# Substitutions in a minibinder against a DUF3240 protein

The target was a DUF3240 domain-containing protein from Gammaproteobacteria.

Target sequence: MPNIWLTLLCPPSLEEKLIDQLLVTTGTQVFTSTPVAAHGLSTSALDPVEQVMGRARAVQIQLVVDQDHVIHLLDTLREQFPRTGLRFWTSQINLLGELA

Starting binder: MTREEFLREMKEEIYRGMQGLLKAETLEEARALEREAMALMDRYAEAGEGYPEAQAFIRIQREQARRIVERVRREEEERDAAARR

Folding the sequences together gives this model.
Amino acid sequence: MPNIWLTLLCPPSLEEKLIDQLLVTTGTQVFTSTPVAAHGLSTSALDPVEQVMGRARAVQIQLVVDQDHVIHLLDTLREQFPRTGLRFWTSQINLLGELA
Amino acid sequence: MTREEFLREMKEEIYRGMQGLLKAETLEEARALEREAMALMDRYAEAGEGYPEAQAFIRIQREQARRIVERVRREEEERDAAARR
């Protein structure tokens, strides 16, 4: 039973490859992606317009993963997407389900 | 071999093939790796005929393999179009 809420923040150019990796790695897990404006990012990661405005476009991906598998998933992402600036954070969740 | 051992081995081998496919940069490379992954999936589908979990996993991975090849095709076309400008 999944019990860790994982959030990933990635550049838009990485979105499709990251989604493909997640789908292959997690199988049938349902997750969402949301375009967001990201703040506080390194200026070296910004194009000229973003550097002037001081913000970047990003994609936030959220999924729930089994506590026993989250470290392996993160290790896989680290291995497959090195030095991409991919960020993540996790939270525990108390209740997960699907209303049929 | 137990059901659990079979499923673990199958998932490990298919994931390894899919990891190669995920890294493909050209359509030619992606199609070659897709054929290899599909052949592996075919062998495990036959060996795992009595395991519904194996059939479900393989069905999903086949779908993901096709999806990856289509992504690579689009990216290659985009690069080729950009190079002509």

All structures and effects described here were computed, and none was confirmed by experiment.

## Variant 1

The binder received Leu22→Ile in helix 1, with Ile60→Tyr and Arg71→Met in helix 3. Leu22 had rested on the target's Asp20, Gln21 and Val24, and Ile60 on its Thr28. Arg71 had lain against target Glu16 and the like-charged Lys17, forming a salt bridge to Asp20.

Predicted affinity was far lower, and the binder could not be placed reliably. Losing the salt bridge was a plausible cause, although the substitutions could not be separated.

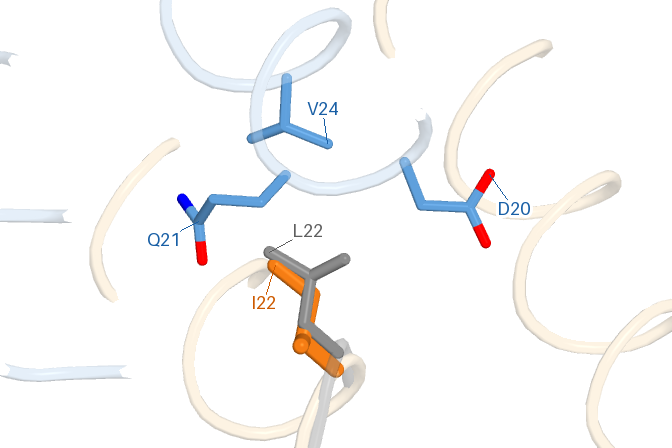
Leu22→Ile overlaid on the earlier pose near target Asp20, Gln21 and Val24, with the old side chain gray, the new one orange and target residues blue. Each close-up shows one of several predicted models, with close polar atoms joined by dashes; the text counts only contacts that most of the models share.

## Variant 2

Leu22→Ile was paired with Gln61→Tyr, replacing the leucine on target Asp20, Gln21 and Val24 and a helix 3 glutamine that grazed target Leu23 and Val24.

The modelled interaction got weaker, with no dependable binding pose. Either isoleucine's branching or tyrosine's bulk may have fitted poorly around the target's Val24.

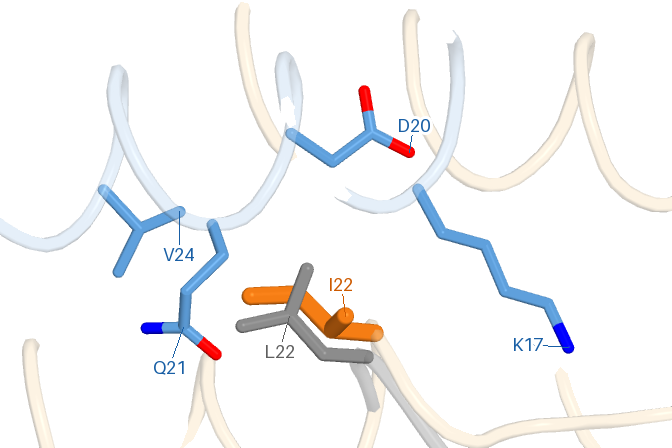
Leu22→Ile beside target Lys17, Asp20, Gln21 and Val24.

## Variant 3

This variant combined Lys23→Asn, Arg71→Tyr and Glu75→Tyr. Lys23 had only brushed target Gln80, Arg71 had paired with target Asp20, and Glu75 had sat near the similarly charged target Glu16.

The predicted effect was strongly negative, leaving the pose uncertain. Any relief of repulsion at binder position 75 was perhaps outweighed by losing the arginine.

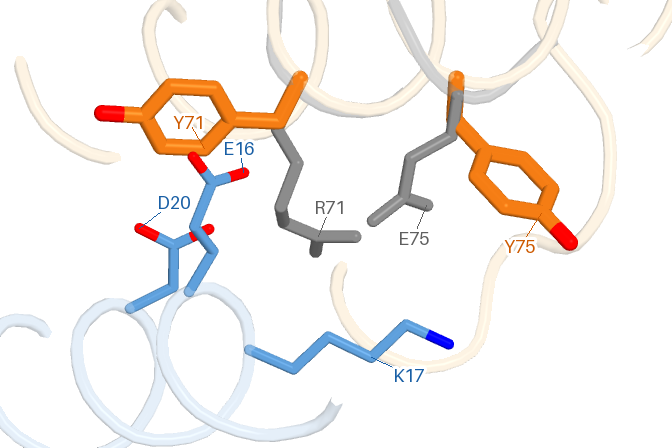
Arg71→Tyr and Glu75→Tyr overlaid on the earlier pose near target Glu16, Lys17 and Asp20.

## Variant 4

Ile60→Asn replaced the hydrophobic side chain lying against Thr28 in a target loop.

It was predicted to stabilize the complex, and the variant became the current lead. Asparagine kept the Thr28 contact, while binder Arg67 lost its salt bridge to target Asp20. A polar amide may have suited this loop better, but the contacts did not explain the gain.

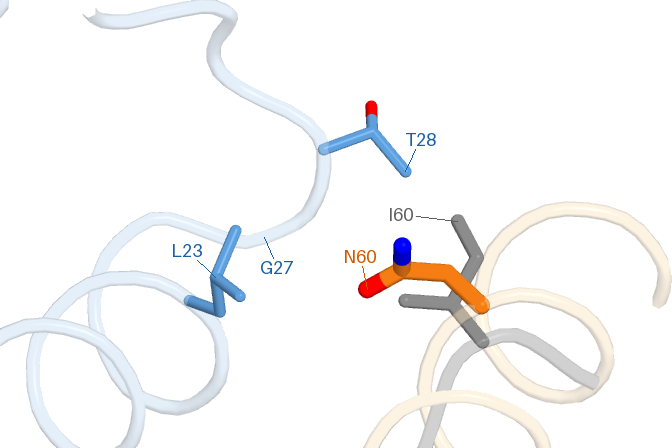
Ile60→Asn beside target Leu23, Gly27 and Thr28.

## Variant 5

Gln19→Ser and Arg71→Glu came next. Gln19, hydrogen-bonded to target Gln21 at the start, only skimmed the target's Gln21, Val24, Thr25 and Gln80 in the current lead. Arg71 still bridged to target Asp20.

The modelled interaction became much weaker, and no trustworthy pose emerged. Charge reversal beside the target's acidic Glu16 and Asp20 probably turned attraction into repulsion.

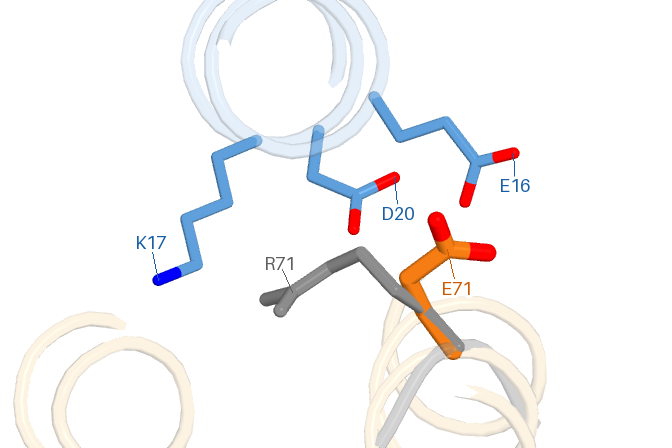
Arg71→Glu overlaid on the earlier pose near target Glu16, Lys17 and Asp20.

## Variant 6

Met18→Leu altered a helix 1 residue that leaned on target Val24.

Predicted affinity fell. Leucine still reached Val24, but binder Gln61 lost the hydrogen bond it made to that residue's backbone in the current lead. Flexible, unbranched methionine may have let these neighbours settle more comfortably.

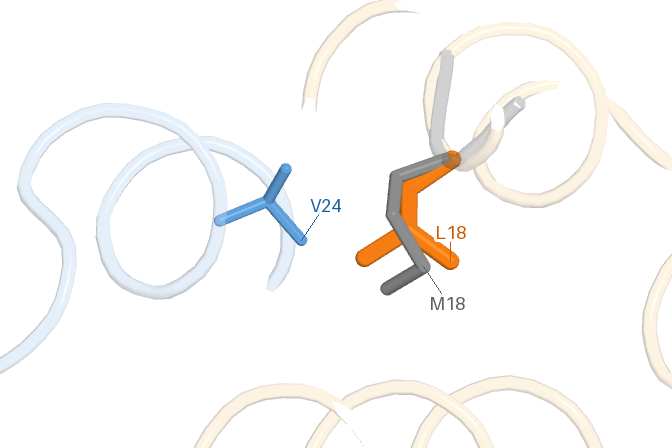
Met18→Leu beside target Val24.

## Variant 7

Aromatic rings entered through Leu22→Trp, Lys23→Trp and Arg71→Tyr. The leucine had covered target Asp20, Gln21 and Val24, the lysine had grazed target Gln80, and the arginine had paired with Asp20.

Together they were predicted to destabilize the complex severely, and its arrangement was unresolved. Crowding against the target helix and loss of the salt bridge could both have contributed.

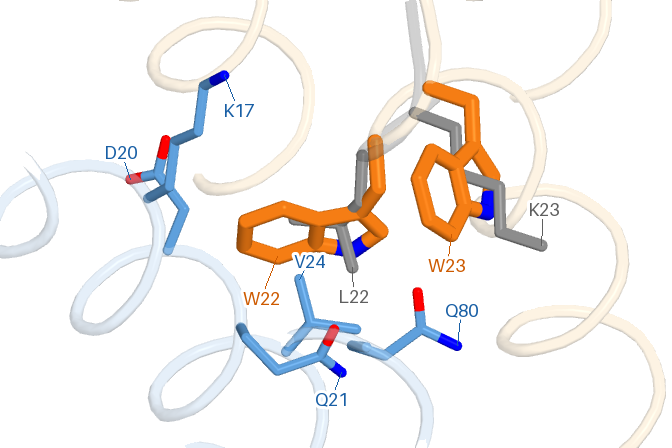
Leu22→Trp and Lys23→Trp overlaid on the earlier pose near target Lys17, Asp20, Gln21, Val24 and Gln80.

## Variant 8

Gln61→Thr accompanied Glu75→Arg. Gln61 had hydrogen-bonded to the backbone of target Val24, and Glu75 had faced target Glu16.

Predicted affinity dropped sharply, without a reliable pose. Arginine might have complemented Glu16, but it also added positive charge near binder Arg71 and Arg74. Threonine, short and β-branched, may separately have been a poor fit for the helix.

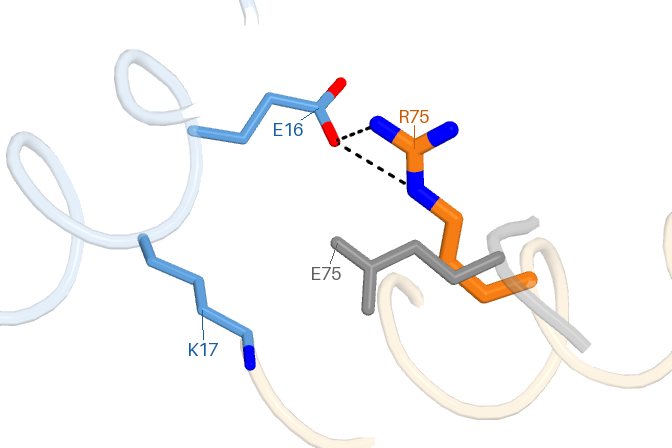
Glu75→Arg beside target Glu16 and Lys17.

## Variant 9

Helix 1 received Tyr15→Glu and Gln19→Asn. Tyr15 had rested on target Val24, while Gln19 had made only glancing contacts.

The modelled interaction got much stronger, making this the current lead. Glu15 lay against target Thr25 and His72 and hydrogen-bonded to the histidine. Asn19 hydrogen-bonded to target Gln21 and met target Gln80 through both packing and a backbone hydrogen bond. Binder Lys23 also settled against Gln80. Shorter polar groups apparently matched this polar patch well, though the credit belonged to the pair.

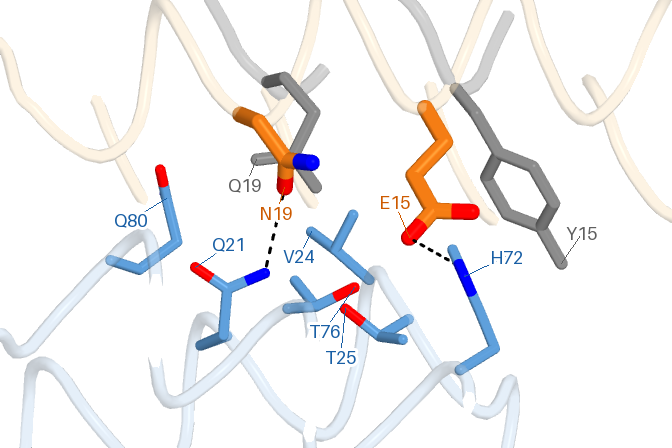
Tyr15→Glu and Gln19→Asn among target Gln21, Val24, Thr25, His72, Thr76 and Gln80.

## Variant 10

Asn19→Met replaced the residue linking the target's Gln21 and Gln80.

The predicted effect was large and negative. Methionine touched target Gln21, Thr76 and Gln80 but made no hydrogen bonds. Binder Glu15 also lost its packing on target His72, and binder Lys23 its packing on Gln80. The longer, nonpolar side chain seemed to unsettle the whole patch.

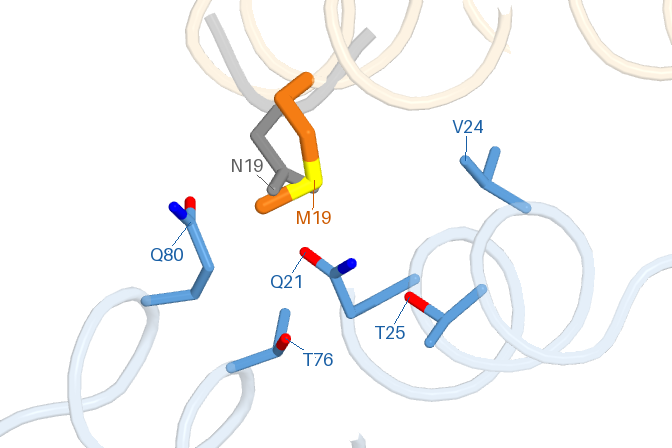
Asn19→Met among target Gln21, Val24, Thr25, Thr76 and Gln80.

## Variant 11

Leu22→Val shortened the side chain over target Asp20, Gln21 and Val24, while Glu76→His changed a helix 3 position with no lasting target contact.

Predicted affinity was essentially unchanged, so neither was kept. Valine retained Asp20 and Gln21 but gave up Val24. Binder Asn60 gained contact with target Gly27, and binder Arg71 no longer held its charge near target Lys17. These small changes may have cancelled out.

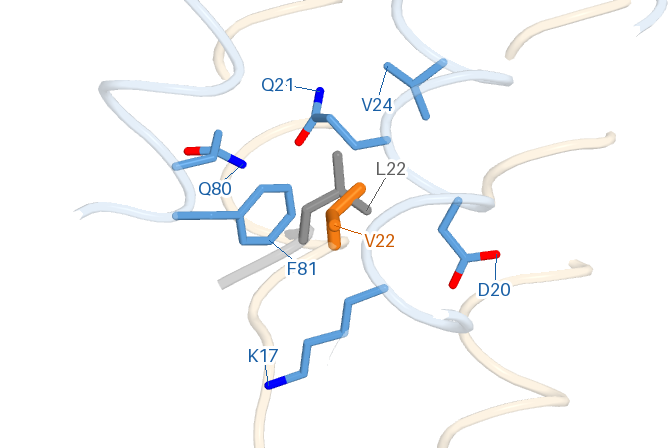
Leu22→Val among target Lys17, Asp20, Gln21, Val24, Gln80 and Phe81.

## Variant 12

Glu15→Phe was combined with Lys23→Arg. Glu15 had engaged target Thr25 and His72, and Lys23 had lain on target Gln80.

The pair was predicted to destabilize the complex. Arg23 gained a hydrogen bond to Gln80, but Phe15 rested on target Val24, much as the original tyrosine had. Losing the His72 hydrogen bond was the likelier cost.

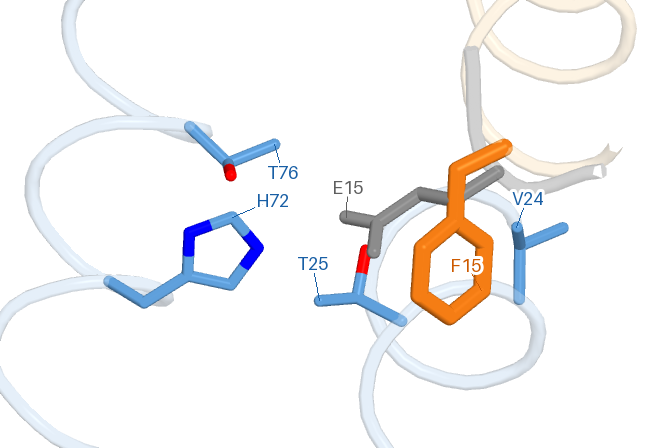
Glu15→Phe beside target Val24, Thr25, His72 and Thr76.

## Variant 13

Glu9→Gln, Leu22→Val and Lys23→Ala all fell in helix 1. Glu9 had no persistent target contact, Leu22 covered target Asp20, Gln21 and Val24, and Lys23 touched target Gln80.

Predicted affinity rose, and all three passed into the current lead. Val22 nestled against target Lys17, Asp20 and Gln21, Ala23 only brushed Lys17 and Gln80, and Gln9 stayed clear. Binder Arg71 lost its like-charge approach to Lys17. Smaller side chains and less positive charge near that lysine may have helped. Valine had brought no gain in variant 11, however, and no substitution was isolated.

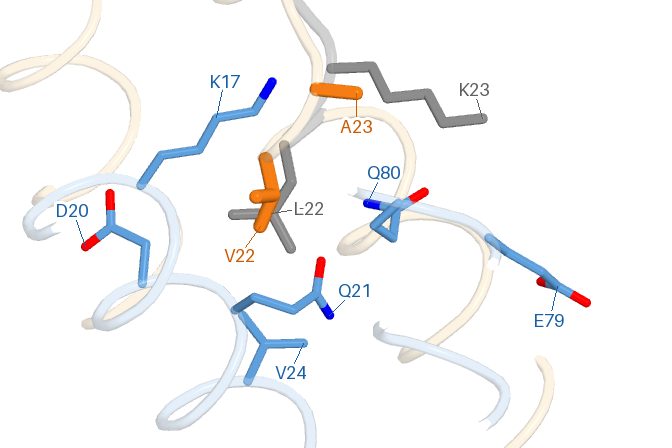
Leu22→Val and Lys23→Ala among target Lys17, Asp20, Gln21, Val24, Glu79 and Gln80.

## Variant 14

Gln61→Met replaced the amide bonded to the backbone of target Val24.

The modelled interaction hardly changed, and glutamine stayed. Methionine packed against Val24 instead, suggesting that hydrophobic contact could stand in for the hydrogen bond.

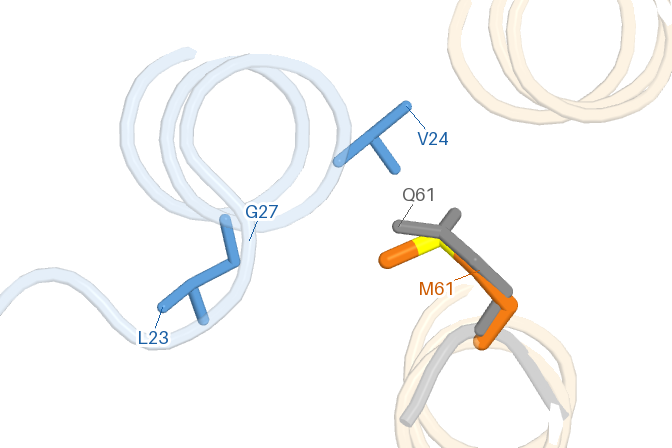
Gln61→Met beside target Leu23, Val24 and Gly27.

## Variant 15

Ala32→Arg in helix 2 and Asp80→Leu in helix 3 changed binder positions that had no consistent contact with the target.

The predicted effect was neutral, and the current lead stood. Neither new side chain engaged the target, which probably explained the indifference.

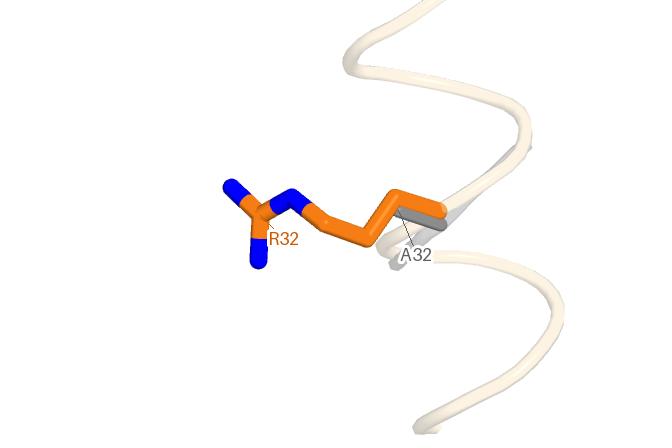
Ala32→Arg, with no target residue close enough to be drawn.

## Variant 16

Asn19→Ser shortened the residue that bonded to target Gln21 and Gln80 and packed against the latter.

The modelled interaction weakened. Serine preserved the hydrogen bonds, and binder Glu15 added one to target Thr25, but the packing on Gln80 disappeared. The site appeared to need asparagine's size as well as its polarity.

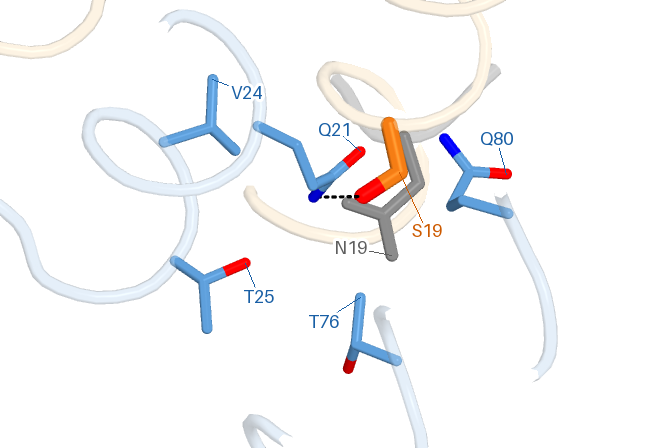
Asn19→Ser among target Gln21, Val24, Thr25, Thr76 and Gln80.

## Variant 17

Asn19→Gln and Ala23→Lys restored starting residues, alongside Gln61→Arg. Asn19 had linked target Gln21 and Gln80, Ala23 had skimmed target Lys17 and Gln80, and Gln61 had bonded to the backbone of target Val24.

Predicted affinity was much lower. Lys23 regained Gln80, and Arg61 kept the backbone bond while packing on Val24. Gln19, however, only grazed target Gln21, Thr76 and Gln80, and binder Val22 lost contact with Lys17. Glutamine's extra methylene probably misplaced the amide, although the other substitutions may have contributed.

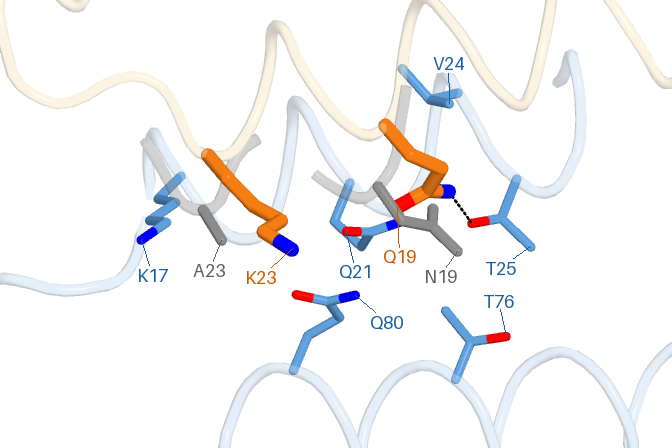
Asn19→Gln and Ala23→Lys among target Lys17, Gln21, Val24, Thr25, Thr76 and Gln80.

## The final design and what the target favored

Variant 13 was the best overall, carrying Glu9→Gln, Tyr15→Glu, Gln19→Asn, Leu22→Val, Lys23→Ala and Ile60→Asn. Its interface was modelled with confidence, and its predicted affinity was far higher than at the start.

Final binder: MTREEFLRQMKEEIERGMNGLVAAETLEEARALEREAMALMDRYAEAGEGYPEAQAFIRNQREQARRIVERVRREEEERDAAARR

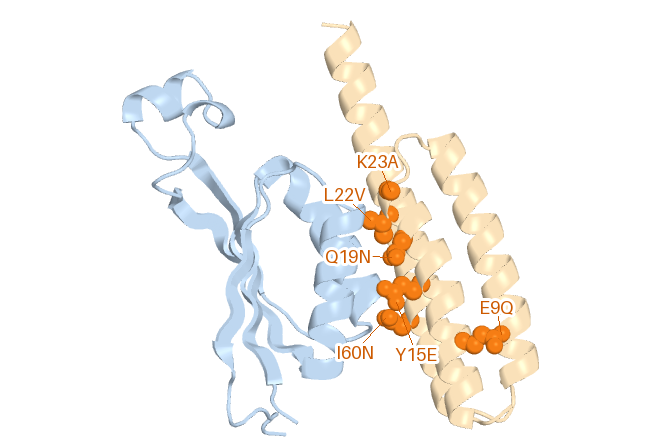
The final complex, with the target pale blue, the binder pale orange and side chains that differ from the start as orange spheres.

On binder helix 1, the predictions favored well-fitted polar groups: Glu15 for target Thr25 and His72, and Asn19 for target Gln21 and Gln80. Methionine and serine each did worse at position 19. Met18 was preferred to leucine over target Val24, and the compact Val22 and Ala23 worked in combination near target Lys17.

On helix 3, they favored asparagine over isoleucine at position 60, against target Thr28, and accepted glutamine or methionine at 61. Gln64 and Ile68 packed on target Leu23 and Asp20, while Arg71 and Arg74 formed salt bridges to target Asp20 and Glu16, respectively.

The predictions argued against replacing Arg71, lengthening the side chain at binder position 19, or placing aromatic rings at 15, 22 and 23, although much of that evidence came from combined substitutions.